The starting design is a 67-residue minibinder that rests a helix and a strand against the catalytic domain-containing protein of a pyruvate/ketoisovalerate oxidoreductase from unclassified Candidatus Omnitrophota. No binding measurements enter this account, and every structure and outcome is computed.

Target sequence: MTKVRNKISKNHYEEILCAGFGGQGIMFMGKLLAQAGLIAGRQVTWMPSYGAEVRGGTAYSMTKISKEEIASPVVTAPDILIVMNGPSFIKYEPRLKEDGILISNKTLIGDLPKKKDKTSINIPMTEMALKLGDIRCANMIAVGALMKSAKILSIKVILDALKLMLKGKEDLFLKNKKALEKGYKIP

Starting binder: EEDLIEELQALAERADEADDPESSFRWFDEIMEVFEKLQEQGDPGVTLVITSKNGVLRAVVETPEDE

Here is the predicted structure of the unmutated complex.
């Protein structure tokens, strides 16, 4: 019964929670997703986390993207969880929906046990970003992996939003584009 | 502190009057700059929510109920 609803929601509605250290571009990820959703003609909400609780600890970003109206910006049980470090994984993994998608940074979290009911994409994002020449691009590798998994937005729309966000900063745009494309190609 | 909260609220109201997505993007940076300053003072009692309406983004600032 519930499985049919989840297949439909992947094309019409996504609740996305991104979390990590404050320096891992968590807010940028959320802003990018919200702006891409707007460009795609979706309804969007974005609720950034930024304050004392994230100093030296975790930051989070709650994004909802929908073809229909959104009642609340709060994400309690995400459809998609992106965790960039160990503390965020521990805190938020229990909240992921049963048939949700986990996207995790293996570099900082290590190996993860496979769960039968969940899609888990555990990739060494920080290591990959370093090989691309800029550790700050790890968040874009995560977004790339998300675009491979989620159906509500296309990689083209994400790139369009990224270009607008980085208008006048061509070198930075090209770096982030490479990272995003790299994450998208992960099998 | 209350000066930053009033500034954030004023920015959110001005953002609510934006007519196009690019204008929305520009004062997000201003809103986030003020929001970050407020949080650095150790008083994060303000909640910021970004929503879409009619093809543009809007900002909502929720403050603590002291009164």

The binder's first strand pairs with the target's strand at Val44 and Trp46. Its second helix reaches from the target's Lys31 and Lys167 to the loop carrying Tyr50.

## Design 1: position 28

The first swap is Phe28 to Asp, replacing a ring that lies against the target's Lys31. For this binder, the change is predicted to be binding-neutral. Asp28 finds no lasting partner, which suggests that the ring contributes little. The starting design remains the baseline.

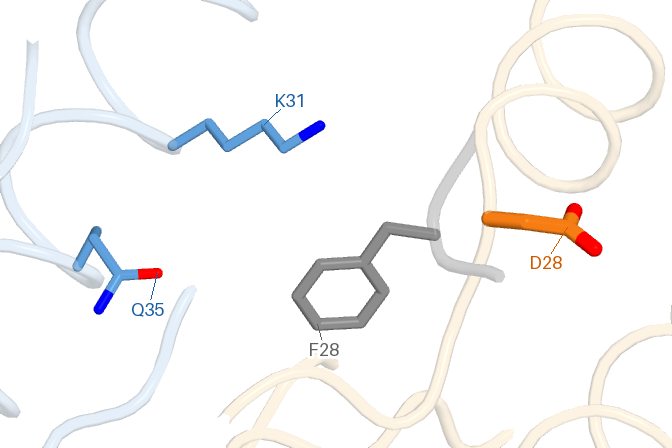
Phe28 to Asp near the target's Lys31 and Gln35, with the old side chain gray, the new one orange and target residues blue. Each close-up shows one of several predicted models, with close polar atoms joined by dashes; the text follows the consensus of the predictions, so the two can differ.

## Design 2: positions 9 and 51

Gln9 to Arg, away from the interface, accompanies Thr51 to Val, which rests on the target's Thr45. The resulting complex is predicted to be tighter than the baseline. Arg9 makes no stable contact, and Val51 only grazes the target's Val44 and Thr45. Elsewhere, the binder's Phe25 leaves Leu164 for Lys31 and Met165, and its Gln39 gains a hydrogen bond to Ser49. Valine may steady the strand, but neither swap can be credited alone. Both enter the baseline.

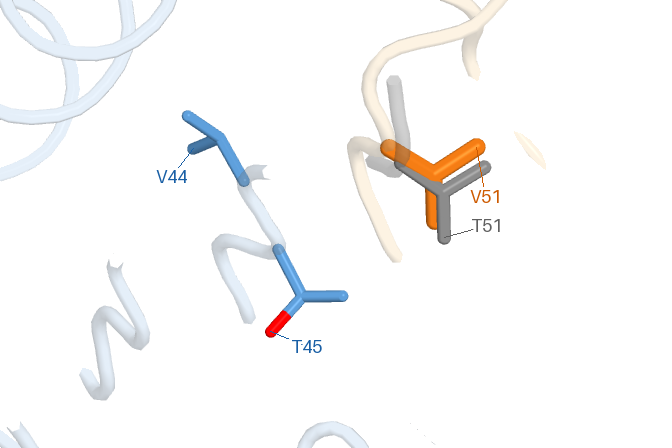
Thr51 to Val beside the target's Val44 and Thr45.

## Design 3: positions 39 and 60

Gln39 to Ala removes an amide that hydrogen-bonds to the target's Ser49 and Tyr50 backbone, while Val60 to Tyr alters a residue off the interface. Our model suggests that the pair does not affect recognition of the target. Ala39 still touches Tyr50 and Tyr60 engages nothing, so the hydrogen bonds appear dispensable. Neither swap is kept.

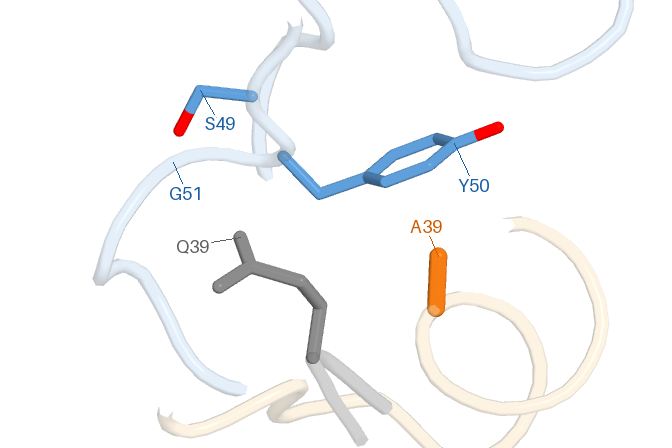
Gln39 to Ala with the target's Ser49, Tyr50 and Gly51.

## Design 4: positions 50 and 57

Ile50 to Val shortens a residue that packs on the target's Trp46 and pairs with its backbone. Leu57 to Tyr enlarges one that meets the target's Leu38. Here predicted binding falls sharply, and no reliable pose emerges. Lost packing or crowding by the tyrosine could be responsible, and the baseline stands.

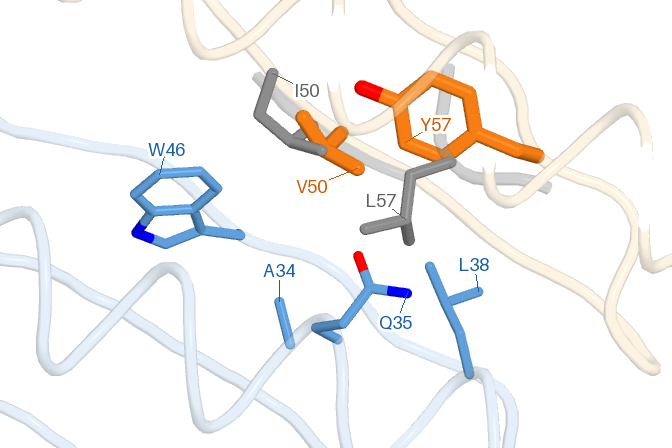
Ile50 to Val and Leu57 to Tyr with the target's Ala34, Gln35, Leu38 and Trp46.

## Design 5: positions 25 and 51

Phe25 to Ile replaces the ring lying on the target's Lys31 and Met165, and Val51 to Ile extends a marginal contact with Val44 and Thr45. Predicted affinity stays about the same. Ile25 settles on the target's Leu164, Ile51 remains peripheral, and the binder's Gln39 loses its hydrogen bonds. Position 25 seems not to need a ring. The baseline is unchanged.

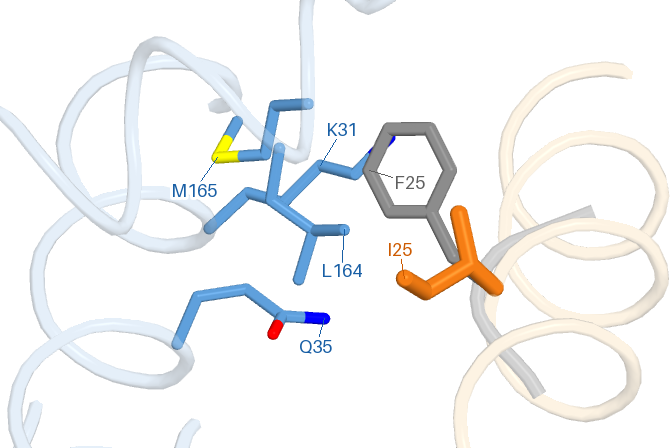
Phe25 to Ile among the target's Lys31, Gln35, Leu164 and Met165.

## Design 6: positions 22 and 29

Glu22 to Gln and Asp29 to His replace the acids that form salt bridges with the target's Lys167 and Lys31, respectively. For this binder, the swaps are predicted to hinder binding severely. The variant cannot be placed with confidence, plausibly because both lysines lose their countercharges at once. Both swaps are discarded.

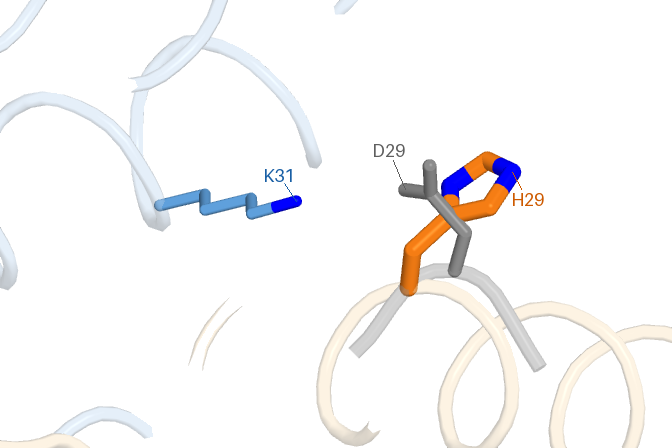
Asp29 to His near the target's Lys31, with the variant laid onto the earlier pose.

## Design 7: positions 25 and 29

Phe25 to Tyr and Asp29 to Asn change two neighbors of the target's Lys31, one packed against it and the other salt-bridged. The modelled complex is likely looser than the baseline. Tyr25 moves to the target's Leu38 and Leu164, while Asn29 merely brushes Lys31, Leu164 and Met165. Since asparagine resembles aspartate in size, the missing charge is a plausible cause, although the tyrosine may contribute. Neither is retained.

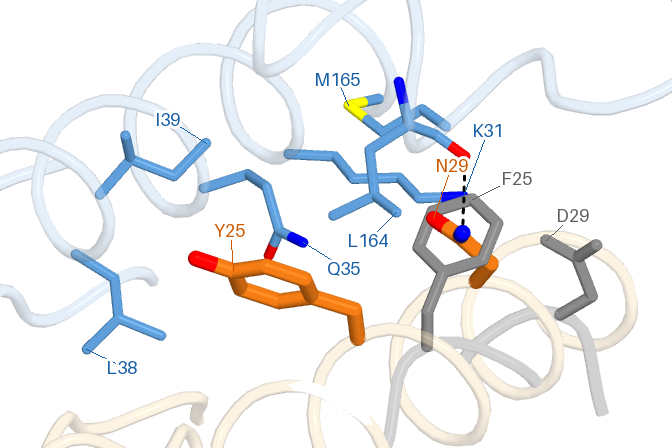
Phe25 to Tyr and Asp29 to Asn with the target's Lys31, Gln35, Leu38 and Leu164.

## Design 8: position 52

Ser52 to Phe replaces a residue that bonds to the target's Val44 backbone through both side chain and main chain. Our model suggests that recognition is essentially unaffected. Phe52 keeps the main-chain bond and packs on the target's Ala34, Leu38 and Val44. The pose shifts, however, repositioning the binder's Phe25 and breaking its Glu22 salt bridge. Gains and losses may cancel, and the baseline keeps serine.

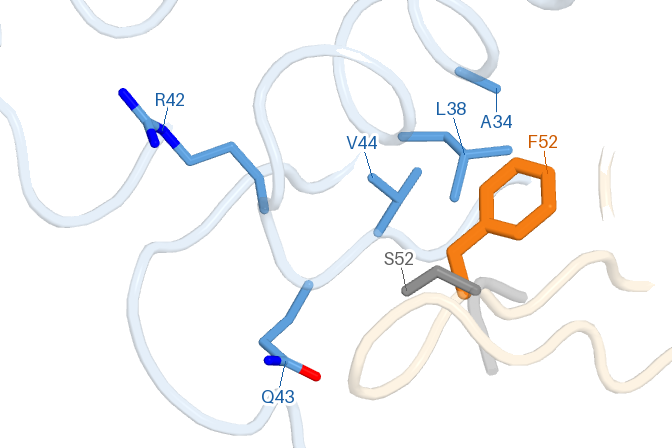
Ser52 to Phe beside the target's Ala34, Leu38 and Val44.

## Design 9: positions 22 and 36

Glu22 to Asp and Glu36 to Asp shorten the acids that reach the target's Lys167 and Tyr50, respectively. Here the swaps lower predicted binding. Asp22 has no steady partner, and Asp36 leaves Tyr50 and scarcely reaches the target's Met27. With charge conserved, side-chain length probably matters at one or both sites. The baseline holds.

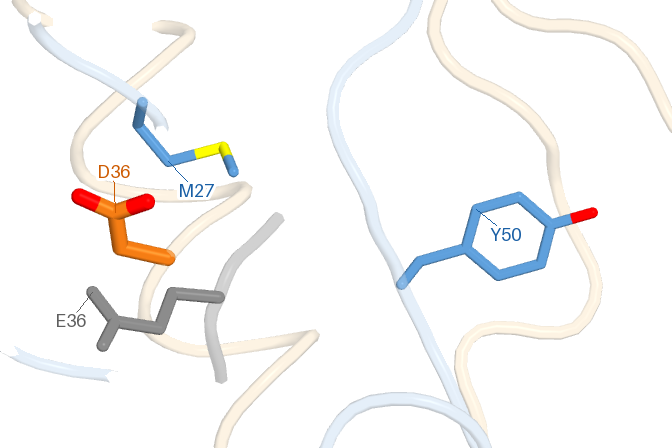
Glu36 to Asp with the target's Met27 and Tyr50.

## Design 10: position 36

Glu36 to Lys reverses the charge of a side chain lying on the target's Tyr50. Predicted affinity for this variant goes up. Lys36 preserves that packing, while the binder's Gln39 loses its bond to Ser49, so the contacts alone do not explain the gain. A long, positive side chain may suit the tyrosine ring and the target's nearby Glu53, though no salt bridge appears. Lys36 joins the baseline.

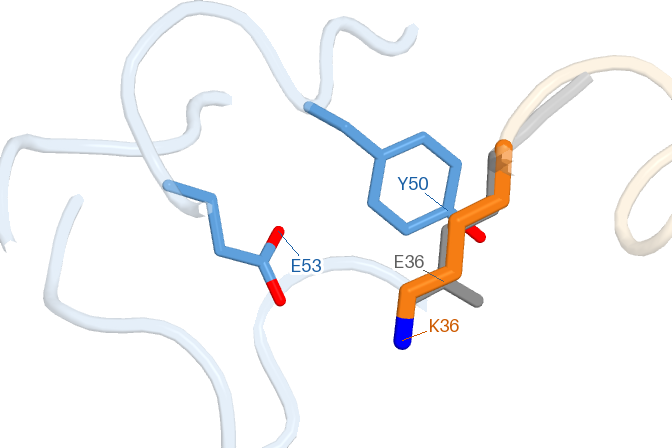
Glu36 to Lys near the target's Tyr50 and Glu53.

## Design 11: positions 35 and 49

Phe35 to His alters a ring packed on the target's Pro48 and Tyr50, and Val49 to Ile enlarges a residue touching Met47 and Pro73. For this binder, the pair is expected to hinder binding. Ile49 keeps both partners, but His35 retains only Pro48, making the smaller, more polar ring the likelier cause. Neither swap is adopted.

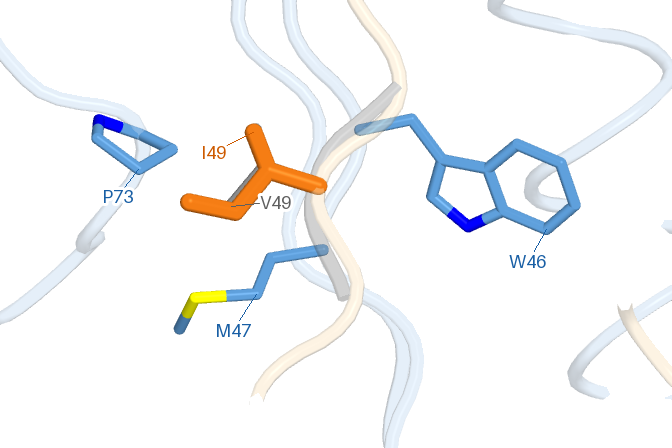
Val49 to Ile with the target's Trp46, Met47 and Pro73.

## Design 12: position 32

Met32 to Leu changes a side chain that spans the target's Met27, Trp46, Pro48 and Tyr50. The predicted complex is likely no different in strength from the baseline. Leu32 keeps only Trp46 and Pro48, and the binder's Gln39 gains a bond to the Gly51 backbone. Covering those two hydrophobic residues may suffice. Methionine stays.

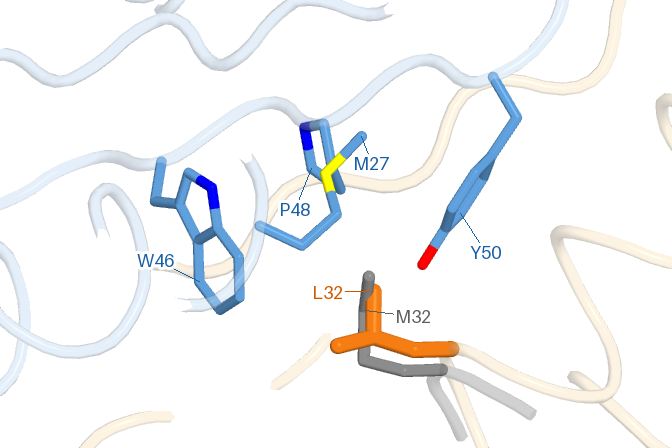
Met32 to Leu among the target's Met27, Trp46, Pro48 and Tyr50.

## Design 13: positions 25 and 28

Phe25 to Ser removes the ring on the target's Lys31 and Met165, and Phe28 to Leu replaces one that now only skims Lys31. Our model suggests that the pair enhances recognition. Ser25 hydrogen-bonds to Lys31 through its backbone and side chain, Leu28 remains marginal, and the binder's Leu57 gains contact with Gln35. A small polar partner may suit the lysine better, although the swaps are not separated. Both enter the baseline.

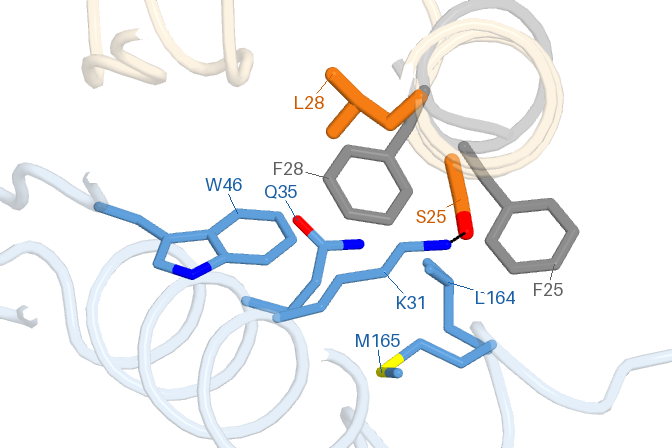
Phe25 to Ser and Phe28 to Leu with the target's Lys31, Gln35, Trp46, Leu164 and Met165.

## Design 14: positions 32 and 35

Met32 to Leu and Phe35 to His are now combined, changing two residues that both touch the target's Pro48 and Tyr50. Here predicted binding drops. Both keep Pro48 but lose Tyr50. Because Leu32 alone was neutral on the previous baseline, suspicion again falls on histidine. The baseline is retained.

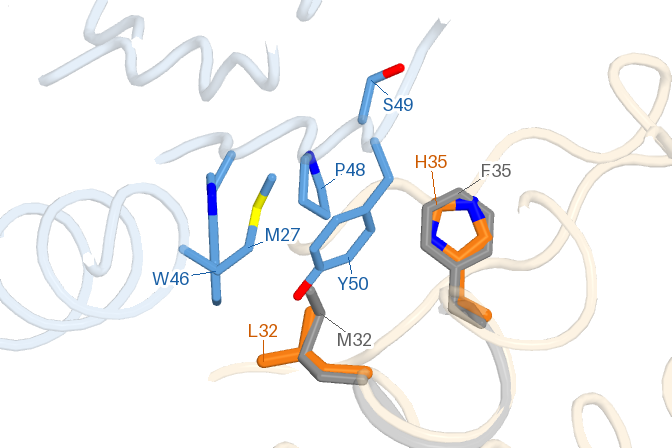
Met32 to Leu and Phe35 to His with the target's Met27, Trp46, Pro48 and Tyr50.

## Design 15: positions 40 and 50

Glu40 to Asp shortens a residue in faint contact with the target's Val54, and Ile50 to Arg puts a charge against Trp46 and Pro48. Predicted affinity goes down steeply, with no dependable pose. Disruption of this hydrophobic patch is the likelier explanation, though Asp40 is not tested separately. Neither swap is kept.

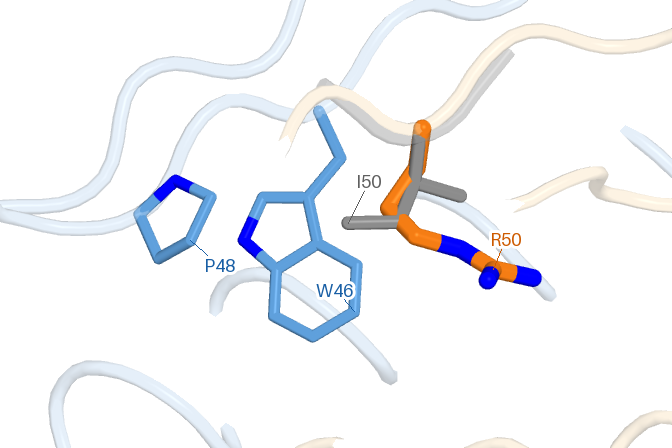
Ile50 to Arg beside the target's Trp46 and Pro48.

## What the target favors

The best binder is design 13, which carries Arg9, Ser25, Leu28, Lys36 and Val51. It has a confidently modelled interface and is predicted to bind far better than the start.

Final binder: EEDLIEELRALAERADEADDPESSSRWLDEIMEVFKKLQEQGDPGVTLVIVSKNGVLRAVVETPEDE

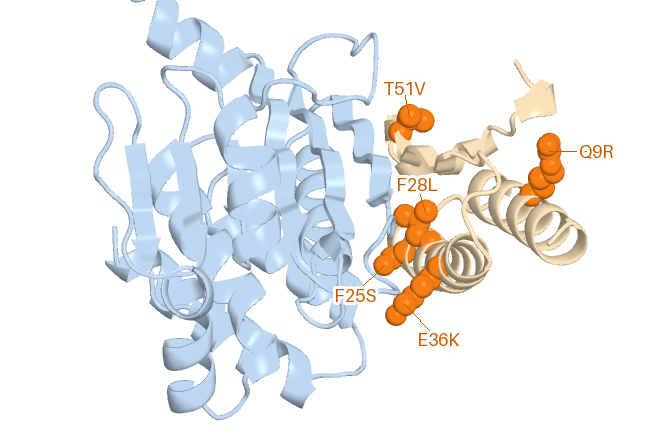
The final complex, with the target pale blue, the binder pale orange and side chains that differ from the start as orange spheres.

The predictions favor a binder strand paired with the target's Val44 and Trp46, with hydrophobic side chains at binder positions 32, 35 and 50 covering Trp46, Pro48 and Tyr50, and leucine at 57 against Leu38. The target's Lys31 appears best served by Asp29 and a small hydrogen-bonding residue at 25, and its Lys167 by Glu22. Beside the target's Tyr50, lysine is preferred at 36.

Binder positions 28, 39 and 52 appear more tolerant. The predictions argue against neutralizing Asp29, shortening the acids at 22 and 36 together, placing histidine at 35, or shrinking or charging Ile50, although each warning rests on paired swaps.